# Reading a mixed surface on a UspA domain protein, one change at a time

How does a small helical protein hold a surface that is greasy in one place and charged in the next? That is the problem here. The target is a UspA domain-containing protein from Acidobacteriota, a relative of the universal stress proteins. Its site combines prolines, leucines and an exposed tryptophan with acidic side chains, so a binder needs both nonpolar cover and well-placed charge.

Target sequence: MISRVIVGVDFSDASRAALSRASAWAHRLGVPLVVVHVLQPPAPMLPEAQIALPDPAWLQSMEAHAREHLLQWLEPFGEAAVEVKWGSPAEELVGMADKDALLVVAQVGHSRIERLLFGSTAARVVKHAPCDVLVVREGAAS

Starting binder, 74 residues: MSEKEKARELLKKRIKKIKNSKLRYGLKFVVKIDFKSADDYLSLLKIVEEADEDDPDAVLEKARKKVKEILAAA

Predicted complex (target, then binder):
């Protein structure tokens, strides 16, 4: 039995379609919607003798900005929980789910020149998720 | 495997167990630093083991200070 819907968002048109679909399913099922963005900025690198750990203030700033952006994005869809995670999108989404979740991810186009926003992310979520996965195709919003 | 390498792997495994993703992300780079001794990695392991994951920024600052101390002493 599905007890919540979890959707991954990267602020693309494809992920907005995924969000719209996830919101509709959460309402239909009468369960909470959790909207997740996973921050994956490039690792800071210094000369070979030294690697800097990320500044906590910088991490806080990026997290706060992403959370604000998510809340603005969610405004037309009503109530949802908002989560900002750090790391690999696939690993973080899979790690949030249990057997009673529905994971929703976008898949951008099938053309050989089109890049999937969750390219290997969608594939890895499908392969490793402990639950059912809904992959929302570009242009399938209706 | 050397004592340094064993300590490095222990730290790496413990960081992977962190549930708070911000803290896990912020600390994952520490295992890429080639410190001089096993004790360097073990001192960071202690910080991670004692971490309050509800205050990830404080833990990250503590780890950054320790790394700075270790590298300055080298």
């Amino acid at each position: 039995m599905i007890s919540r819907v979890i959707v991954g968002v990267d602020f693309s048109d494809a992920s907005r379609a995924a969000l719209s679909r996830a919101s509709a399913w959460a309402h239909r099922l009468g369960v909470p919607l959790v909207v997740v963005h996973v921050l994956q900025p490039p690792a800071p690198m210094l000369p070979e003798a030294q690697i800097a750990l990320p500044d906590p203030a910088w991490l806080q700033s990026m997290e706060a900005h992403a959370r604000e952006h998510l809340l603005q994005w969610l405004e037309p869809f009503g109530e949802a929980a908002v989560e900002v995670k750090w790391g690999s999108p696939a690993e973080e989404l899979v790690g949030m789910a249990d057997k009673d979740a529905l994971l929703v991810v976008a898949q951008v186009g099938h053309s050989r020149i089109e890049r999937l926003l969750f390219g290997s992310t969608a594939a890895r979520v499908v392969k490793h998720a402990p639950c059912d996965v809904l992959v929302v195709r570009e242009g399938a919003a209706s | 495997m050397s004592e340094k390498e064993k300590a490095r792997e222990l730290l790496k495994k413990r960081i992977k167990k962190i549930k708070n993703s911000k803290l896990r992300y912020g600390l994952k780079f520490v295992v890429k630093i080639d410190f001089k001794s096993a004790d360097d990695y073990l001192s960071l392991l202690k910080i991670v083991e004692e971490a309050d994951e509800d205050d990830p920024d404080a833990v990250l600052e503590k780890a950054r200070k320790k790394v700075k101390e270790i590298l300055a002493a080298a």

Every structure and every binding effect here is computed from models, and none has been tested at the bench.

Two binder helices do the work. On helix 2, Ser21, Lys22, Arg24 and Tyr25 face the target's Trp86, Leu59, Glu63, Glu92 and Pro41. On helix 4, Asp57, Glu61 and Arg64 lie along the target's Pro56 and the loop from Leu53 to Asp55. This starting binder is our first reference.

## S21M/E61I

The first mutant makes two changes, S21M on helix 2 and E61I on helix 4, and it is predicted to be severely damaging. In the reference, Ser21 touches the target's Lys85 and Trp86 and hydrogen-bonds to the Trp86 backbone, while Glu61 rests on Pro56. The model finds no reliable pose for the mutant, so its new contacts can't be read. Methionine can't replace serine's hydroxyl, which may matter, but the two changes aren't separated. The reference stays.

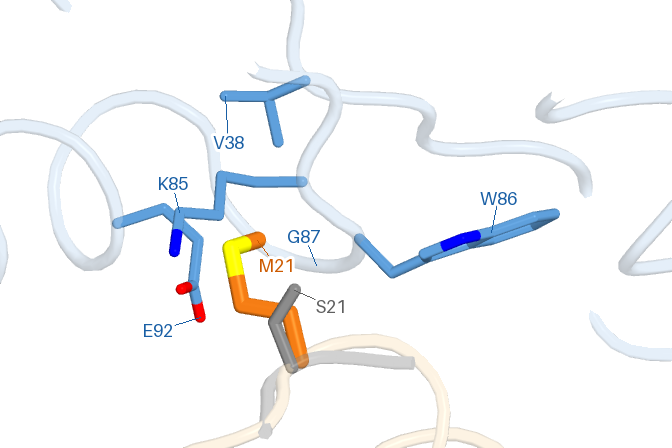
Close-up of S21M, laid onto the earlier design's pose, with the old side chain gray, the new one orange and the target's Val38, Lys85, Trp86, Gly87 and Glu92 blue. Here and below, any dashes link polar atoms that lie close in one sampled model; a bond that most other predictions lack is treated as absent in the text.

## K22Y

This mutant swaps a charged side chain on helix 2 for an aromatic one, and its predicted binding is weaker. Lys22 touches the target's Leu59 and Trp86 and forms a salt bridge with Glu63. Tyr22 keeps both nonpolar contacts, adds Gln60 and hydrogen-bonds to the Pro56 backbone, but it has no positive charge to offer Glu63. Nearby, Ser21 loses Lys85. The likely lesson is that the new contacts don't repay the lost charge pairing. We keep the reference.

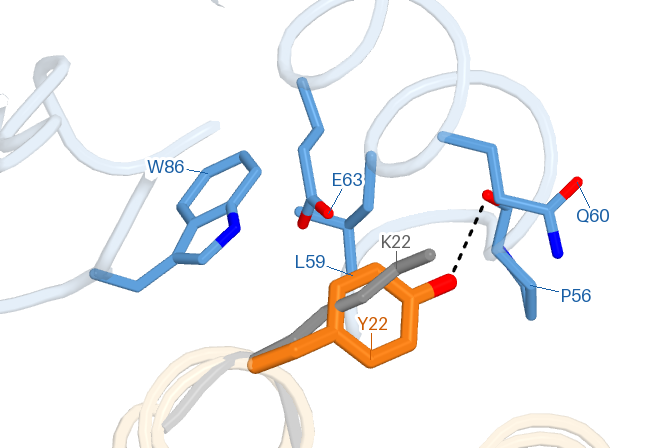
Close-up of K22Y with the target's Pro56, Leu59, Gln60, Glu63 and Trp86.

## S21P/R24K

Two helix 2 changes come together here, S21P and R24K, and the result is a large predicted loss. Ser21 has its Trp86 backbone hydrogen bond, and Arg24 has a salt bridge with the target's Glu92. Lysine would keep the positive charge, whereas proline is a poor fit inside a helix, so proline is the likelier suspect. That remains an inference: the pose is unreliable and the pair is never split. The reference is unchanged.

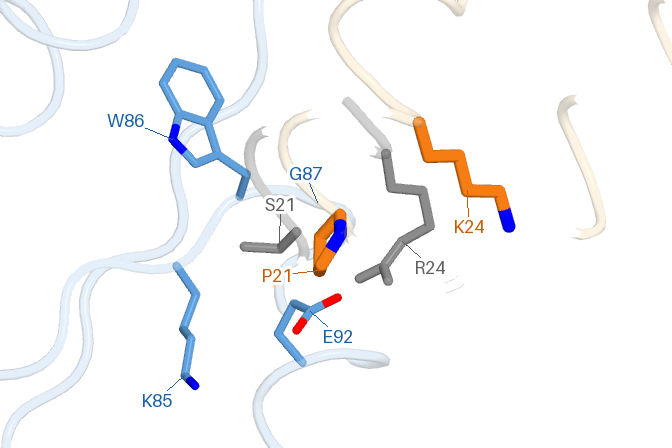
Close-up of S21P and R24K with the target's Lys85, Trp86, Gly87 and Glu92.

## E61M

On helix 4, E61M is predicted to be tolerated, performing about level with the reference. Glu61 rests on the target's Pro56, and so does Met61. The side chain goes from charged to nonpolar while its one contact stays put, which suggests that the glutamate's charge does little here. With no clear gain, the reference carries on as it was.

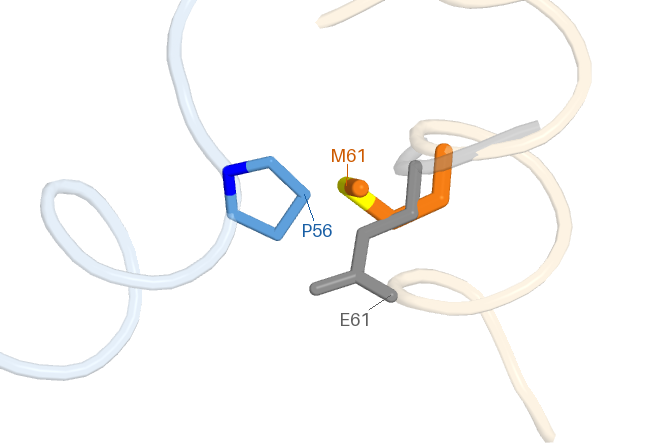
Close-up of E61M with the target's Pro56.

## R24E/E61K

Now two charges are reversed, R24E on helix 2 and E61K on helix 4, and the mutant underperforms the reference in silico. Arg24's salt bridge with the target's Glu92 disappears, and Glu24 finds no lasting partner. Lys61 only grazes Pro56. Elsewhere, Lys22 gains contact with Glu63 and Ile33 with Ala52, but Ser21 loses Lys85 and Tyr25 loses its hydrogen bond to the Pro41 backbone. An acid placed near Glu92 probably meets like charge, though the pair can't be scored separately. The reference holds.

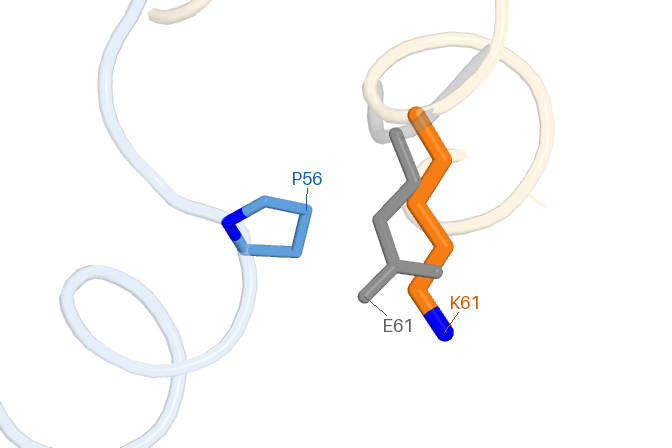
Close-up of E61K with the target's Pro56.

## R64L

R64L, further along helix 4, is predicted to bind more weakly. Arg64 spans the target's Leu53, Pro54, Asp55 and Pro56, while Leu64 reaches only Leu53. A shorter, uncharged side chain plausibly covers less of this loop and offers nothing to Asp55's negative charge. The reference remains in place.

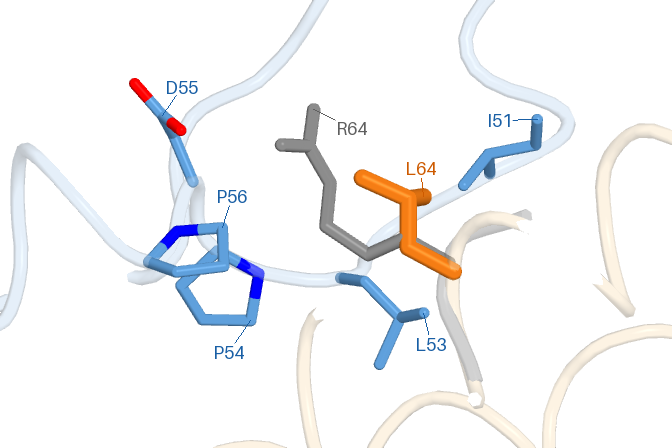
Close-up of R64L with the target's Ile51, Leu53, Pro54, Asp55 and Pro56.

## R24L

With R24L alone on helix 2, we see a large predicted loss. The reference arginine pairs with the target's Glu92, and leucine, being uncharged, can't. The model no longer gives a trustworthy pose, so we can't say what Leu24 touches instead. Losing the charge is the simplest explanation, and this time no second change clouds it. The reference stays.

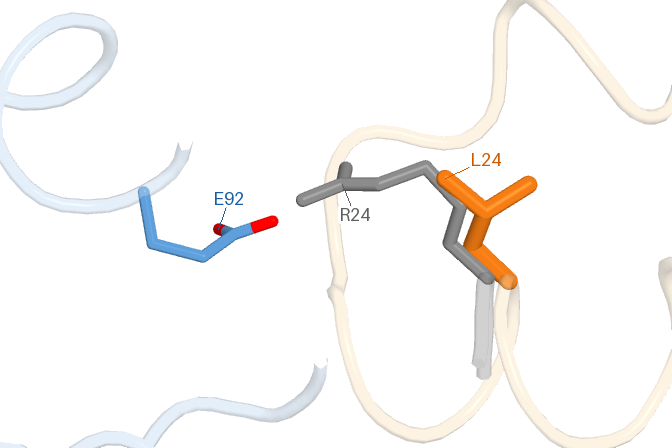
Close-up of R24L with the target's Glu92.

## K22R/E61Q

This mutant pairs K22R on helix 2 with E61Q on helix 4, and it outperforms the reference in silico. The contacts hardly move: Arg22 still touches the target's Leu59 and Trp86 and keeps the salt bridge with Glu63, and Gln61 still rests on Pro56. Both changes therefore preserve what was there, but the contacts don't show where the gain comes from, and neither change can claim it alone. The double mutant becomes the new reference.

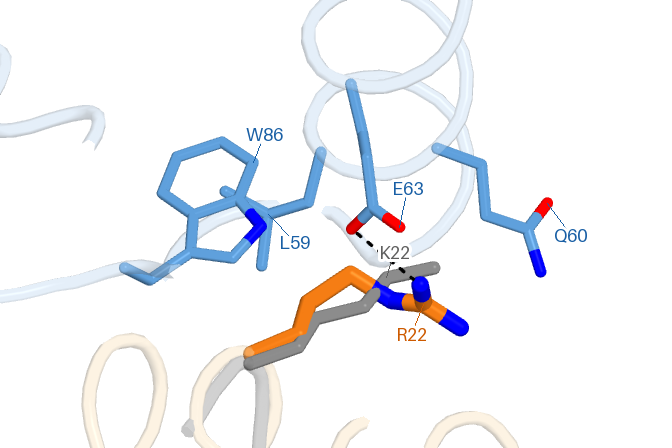
Close-up of K22R with the target's Leu59, Gln60, Glu63 and Trp86.

## R22Y

Tyrosine returns to position 22, now replacing arginine, and the predicted loss is large. Tyr22 touches the target's Leu59, Gln60 and Trp86, and hydrogen-bonds to both Gln60 and the Pro56 backbone. The salt bridge with Glu63 is gone, however, and Ser21 again loses Lys85. As with K22Y, extra polar contacts don't seem to make up for a missing positive charge. The reference, with Arg22 and Gln61, continues.

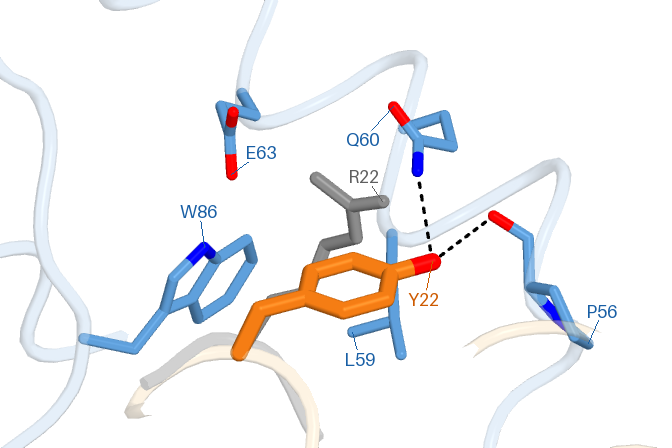
Close-up of R22Y with the target's Pro56, Leu59, Gln60, Glu63 and Trp86.

## Y25M

Y25M, at the middle of the helix 2 contact surface, is predicted to be highly damaging. Tyr25 touches the target's Pro41, Leu59 and Trp86 and hydrogen-bonds to the Pro41 backbone. Met25 keeps Pro41 and Trp86 but loses Leu59 and the hydrogen bond. Methionine is nonpolar too, so what it lacks is the aromatic ring and the hydroxyl, and probably one or both matter. The reference is kept.

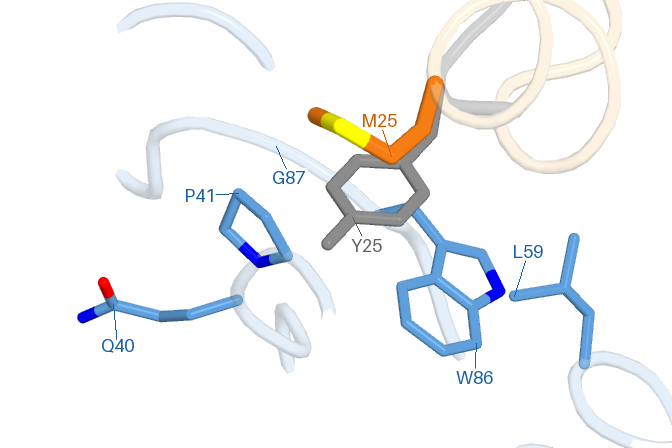
Close-up of Y25M with the target's Gln40, Pro41, Leu59, Trp86 and Gly87.

## L27M/K32F

Two residues at the fringe of the interface change together, L27M and K32F, and predicted binding is far weaker. In the reference, Leu27 makes only marginal contact with the target's Leu53, and Lys32 with Ala43. The mutant has no dependable pose, and such slender contacts don't explain so large a drop. Nor can we tell which change is responsible. The reference stands.

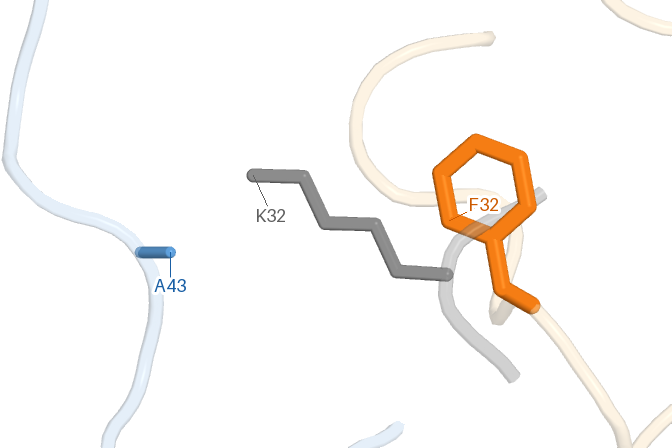
Close-up of K32F, laid onto the earlier design's pose, with the target's Ala43.

## R22L/F29Y

Here R22L removes a charge and F29Y adds a hydroxyl, both on helix 2, and the mutant suffers a large predicted loss. Arg22 has its salt bridge with the target's Glu63, and Phe29 rests against Ala43, Pro44 and Pro54. Leucine can't pair with Glu63, which fits the poor result, but F29Y may contribute as well, and the pose is too uncertain to settle it. We go on with the same reference.

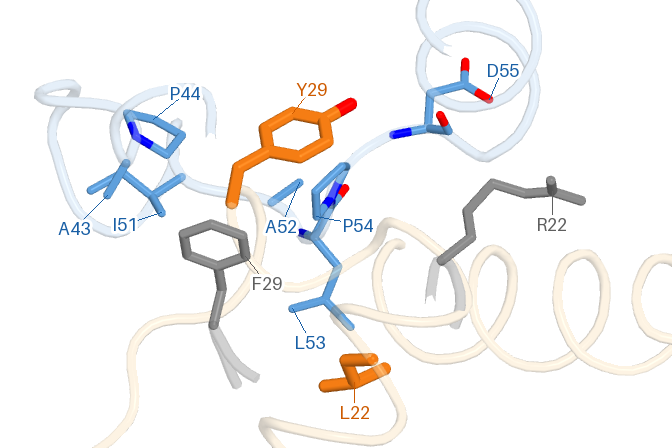
Close-up of R22L and F29Y, laid onto the earlier design's pose, with the target's Ala43, Pro44, Ile51, Ala52, Leu53, Pro54 and Asp55.

## R64L, on the newer reference

The same helix 4 change meets a new background, and again it brings a predicted loss. Arg64 now hydrogen-bonds to the target's Leu53 backbone as well as touching Leu53, Pro54, Asp55 and Pro56. Leu64 keeps Leu53 and Pro56 only, and neighboring Asp57 loses Pro56. Leucine's side chain can't hydrogen-bond, so both polar anchoring and reach probably suffer. The reference is retained.

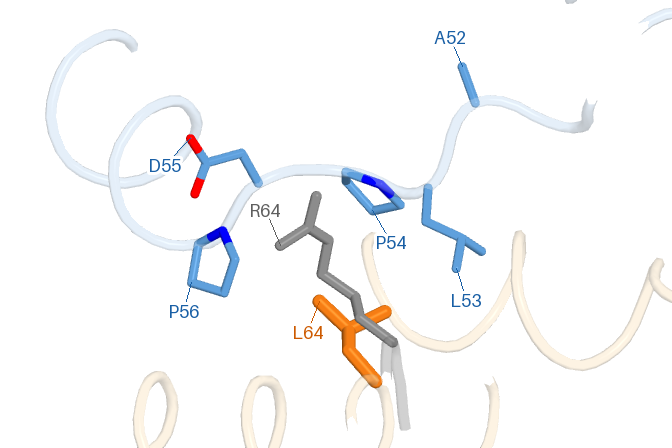
Close-up of R64L with the target's Ala52, Leu53, Pro54, Asp55 and Pro56.

## Y25T

Y25T keeps a hydroxyl but drops the ring, and it underperforms in silico. Thr25 still touches the target's Pro41 and Trp86, but Leu59 and the hydrogen bond to the Pro41 backbone are lost. Arg22 picks up Gln60 and Phe29 picks up Pro41, while Ser21 loses Lys85. A hydroxyl on a small side chain is evidently no full substitute for tyrosine. The loss is milder than with Y25M, and the contacts don't clearly say why. The reference stays.

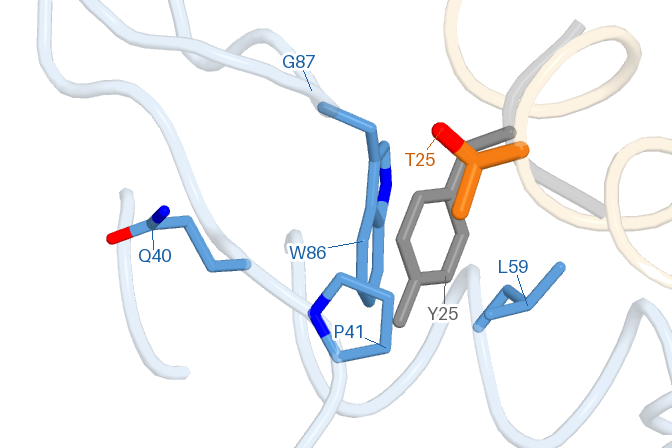
Close-up of Y25T with the target's Gln40, Pro41, Leu59, Trp86 and Gly87.

## R24W

R24W puts a large aromatic on helix 2 where a charge was, and it is predicted to bind more weakly. Trp24 settles on the target's Gly87, giving up the salt bridge with Glu92, and Ser21 loses Lys85. Bulk and aromaticity don't appear to replace the charge. The reference is unchanged.

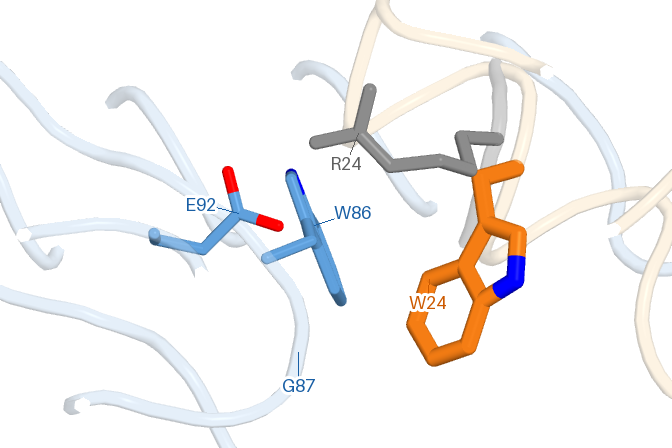
Close-up of R24W with the target's Trp86, Gly87 and Glu92.

## V30A

V30A trims a helix 2 side chain, and it is predicted to be advantageous. Val30 touches the target's Leu53, while the smaller Ala30 scarcely reaches it. Contact goes down as the prediction goes up, so the contacts don't explain this gain. Alanine joins Arg22 and Gln61 in the new reference.

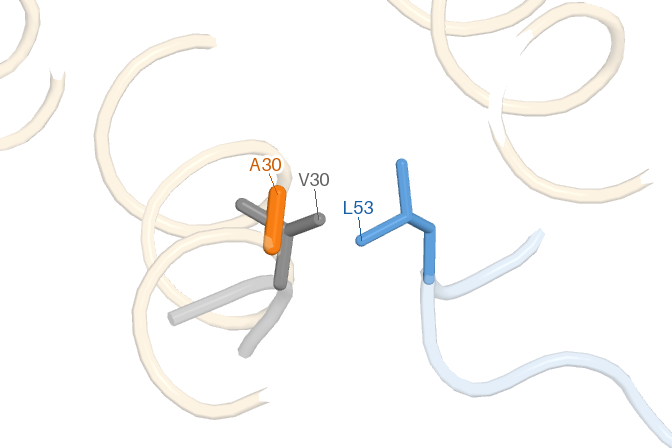
Close-up of V30A with the target's Leu53.

## D57Y

D57Y, on helix 4, causes a large predicted loss. Asp57 touches the target's Pro56 and Gln60 and hydrogen-bonds to Gln60. Tyr57 still touches both residues, but the hydrogen bond is gone. Losing that polar link, or fitting in a much bulkier side chain, could be to blame. The reference keeps its aspartate.

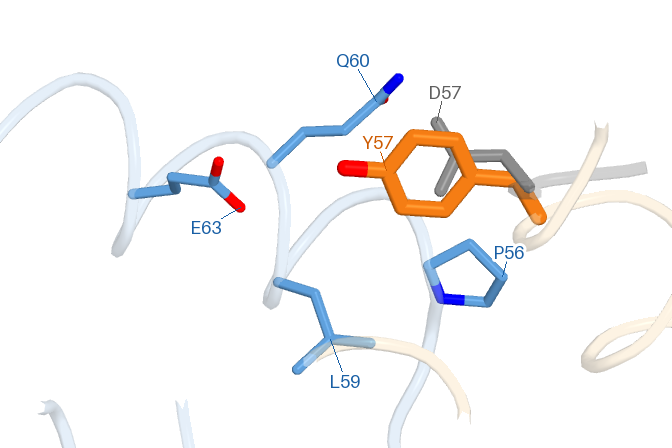
Close-up of D57Y with the target's Pro56, Leu59, Gln60 and Glu63.

## K68R

K68R, near the end of helix 4, is predicted to be neutral. Lys68 touches the target's Ile51, and Arg68 has no lasting contact, yet predicted binding barely shifts. Both side chains are positively charged, and the Ile51 contact seems to count for little. The reference keeps Lys68.

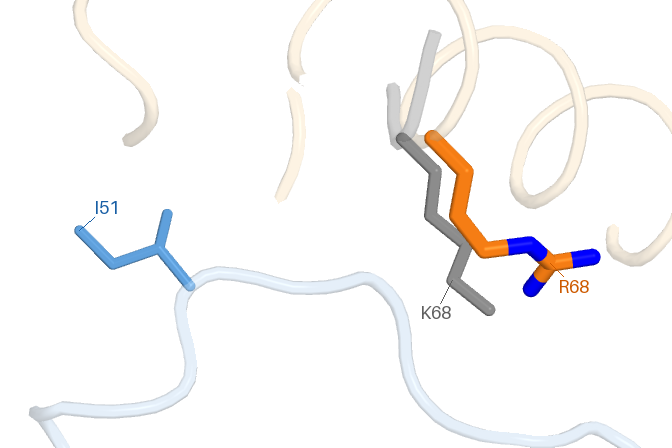
Close-up of K68R with the target's Ile51.

## The design that comes out

The best design overall is the reference carrying K22R, E61Q and V30A, with a large predicted gain over the starting binder.

Final sequence: MSEKEKARELLKKRIKKIKNSRLRYGLKFAVKIDFKSADDYLSLLKIVEEADEDDPDAVLQKARKKVKEILAAA

Its modeled interface is confident. Arg22 and Arg24 pair with the target's Glu63 and Glu92, Tyr25 covers Pro41, Leu59 and Trp86, and Arg64 holds the Leu53 loop.

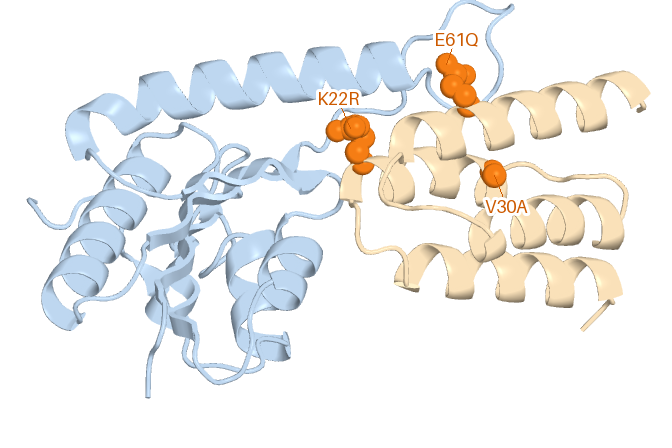
The whole final complex, with the target pale blue, the binder pale orange and the side chains that differ from the start shown as orange spheres.

## What this target wants from a binder

The predictions favor positive charge at two helix 2 positions. Position 22 faces the target's Glu63, and tyrosine loses there in both backgrounds; arginine appears in the better design, but only alongside E61Q. Position 24 faces Glu92, where leucine and tryptophan each lose on their own. Lysine there was tried only beside S21P, so it remains an open question.

Between these charges, position 25 favors tyrosine, which covers Pro41, Leu59 and Trp86 better than methionine or threonine. Its hydrogen bond to Pro41 is absent from the final model, so the broad aromatic contact is the safer feature to design for. Ser21 and Phe29 look worth keeping, though their replacements were tested only in pairs.

On helix 4, the predictions favor arginine at 64, to span the Leu53 to Pro56 stretch, and aspartate at 57, beside Gln60. Position 61 is more forgiving, since methionine is neutral there, and position 68 accepts lysine or arginine. At position 30, alanine is favored over valine.

What to avoid, then, is giving up a charge that faces a target acid in exchange for grease or an aromatic ring, even when the new side chain finds contacts of its own. More contact doesn't guarantee a better prediction, as V30A shows from the other side.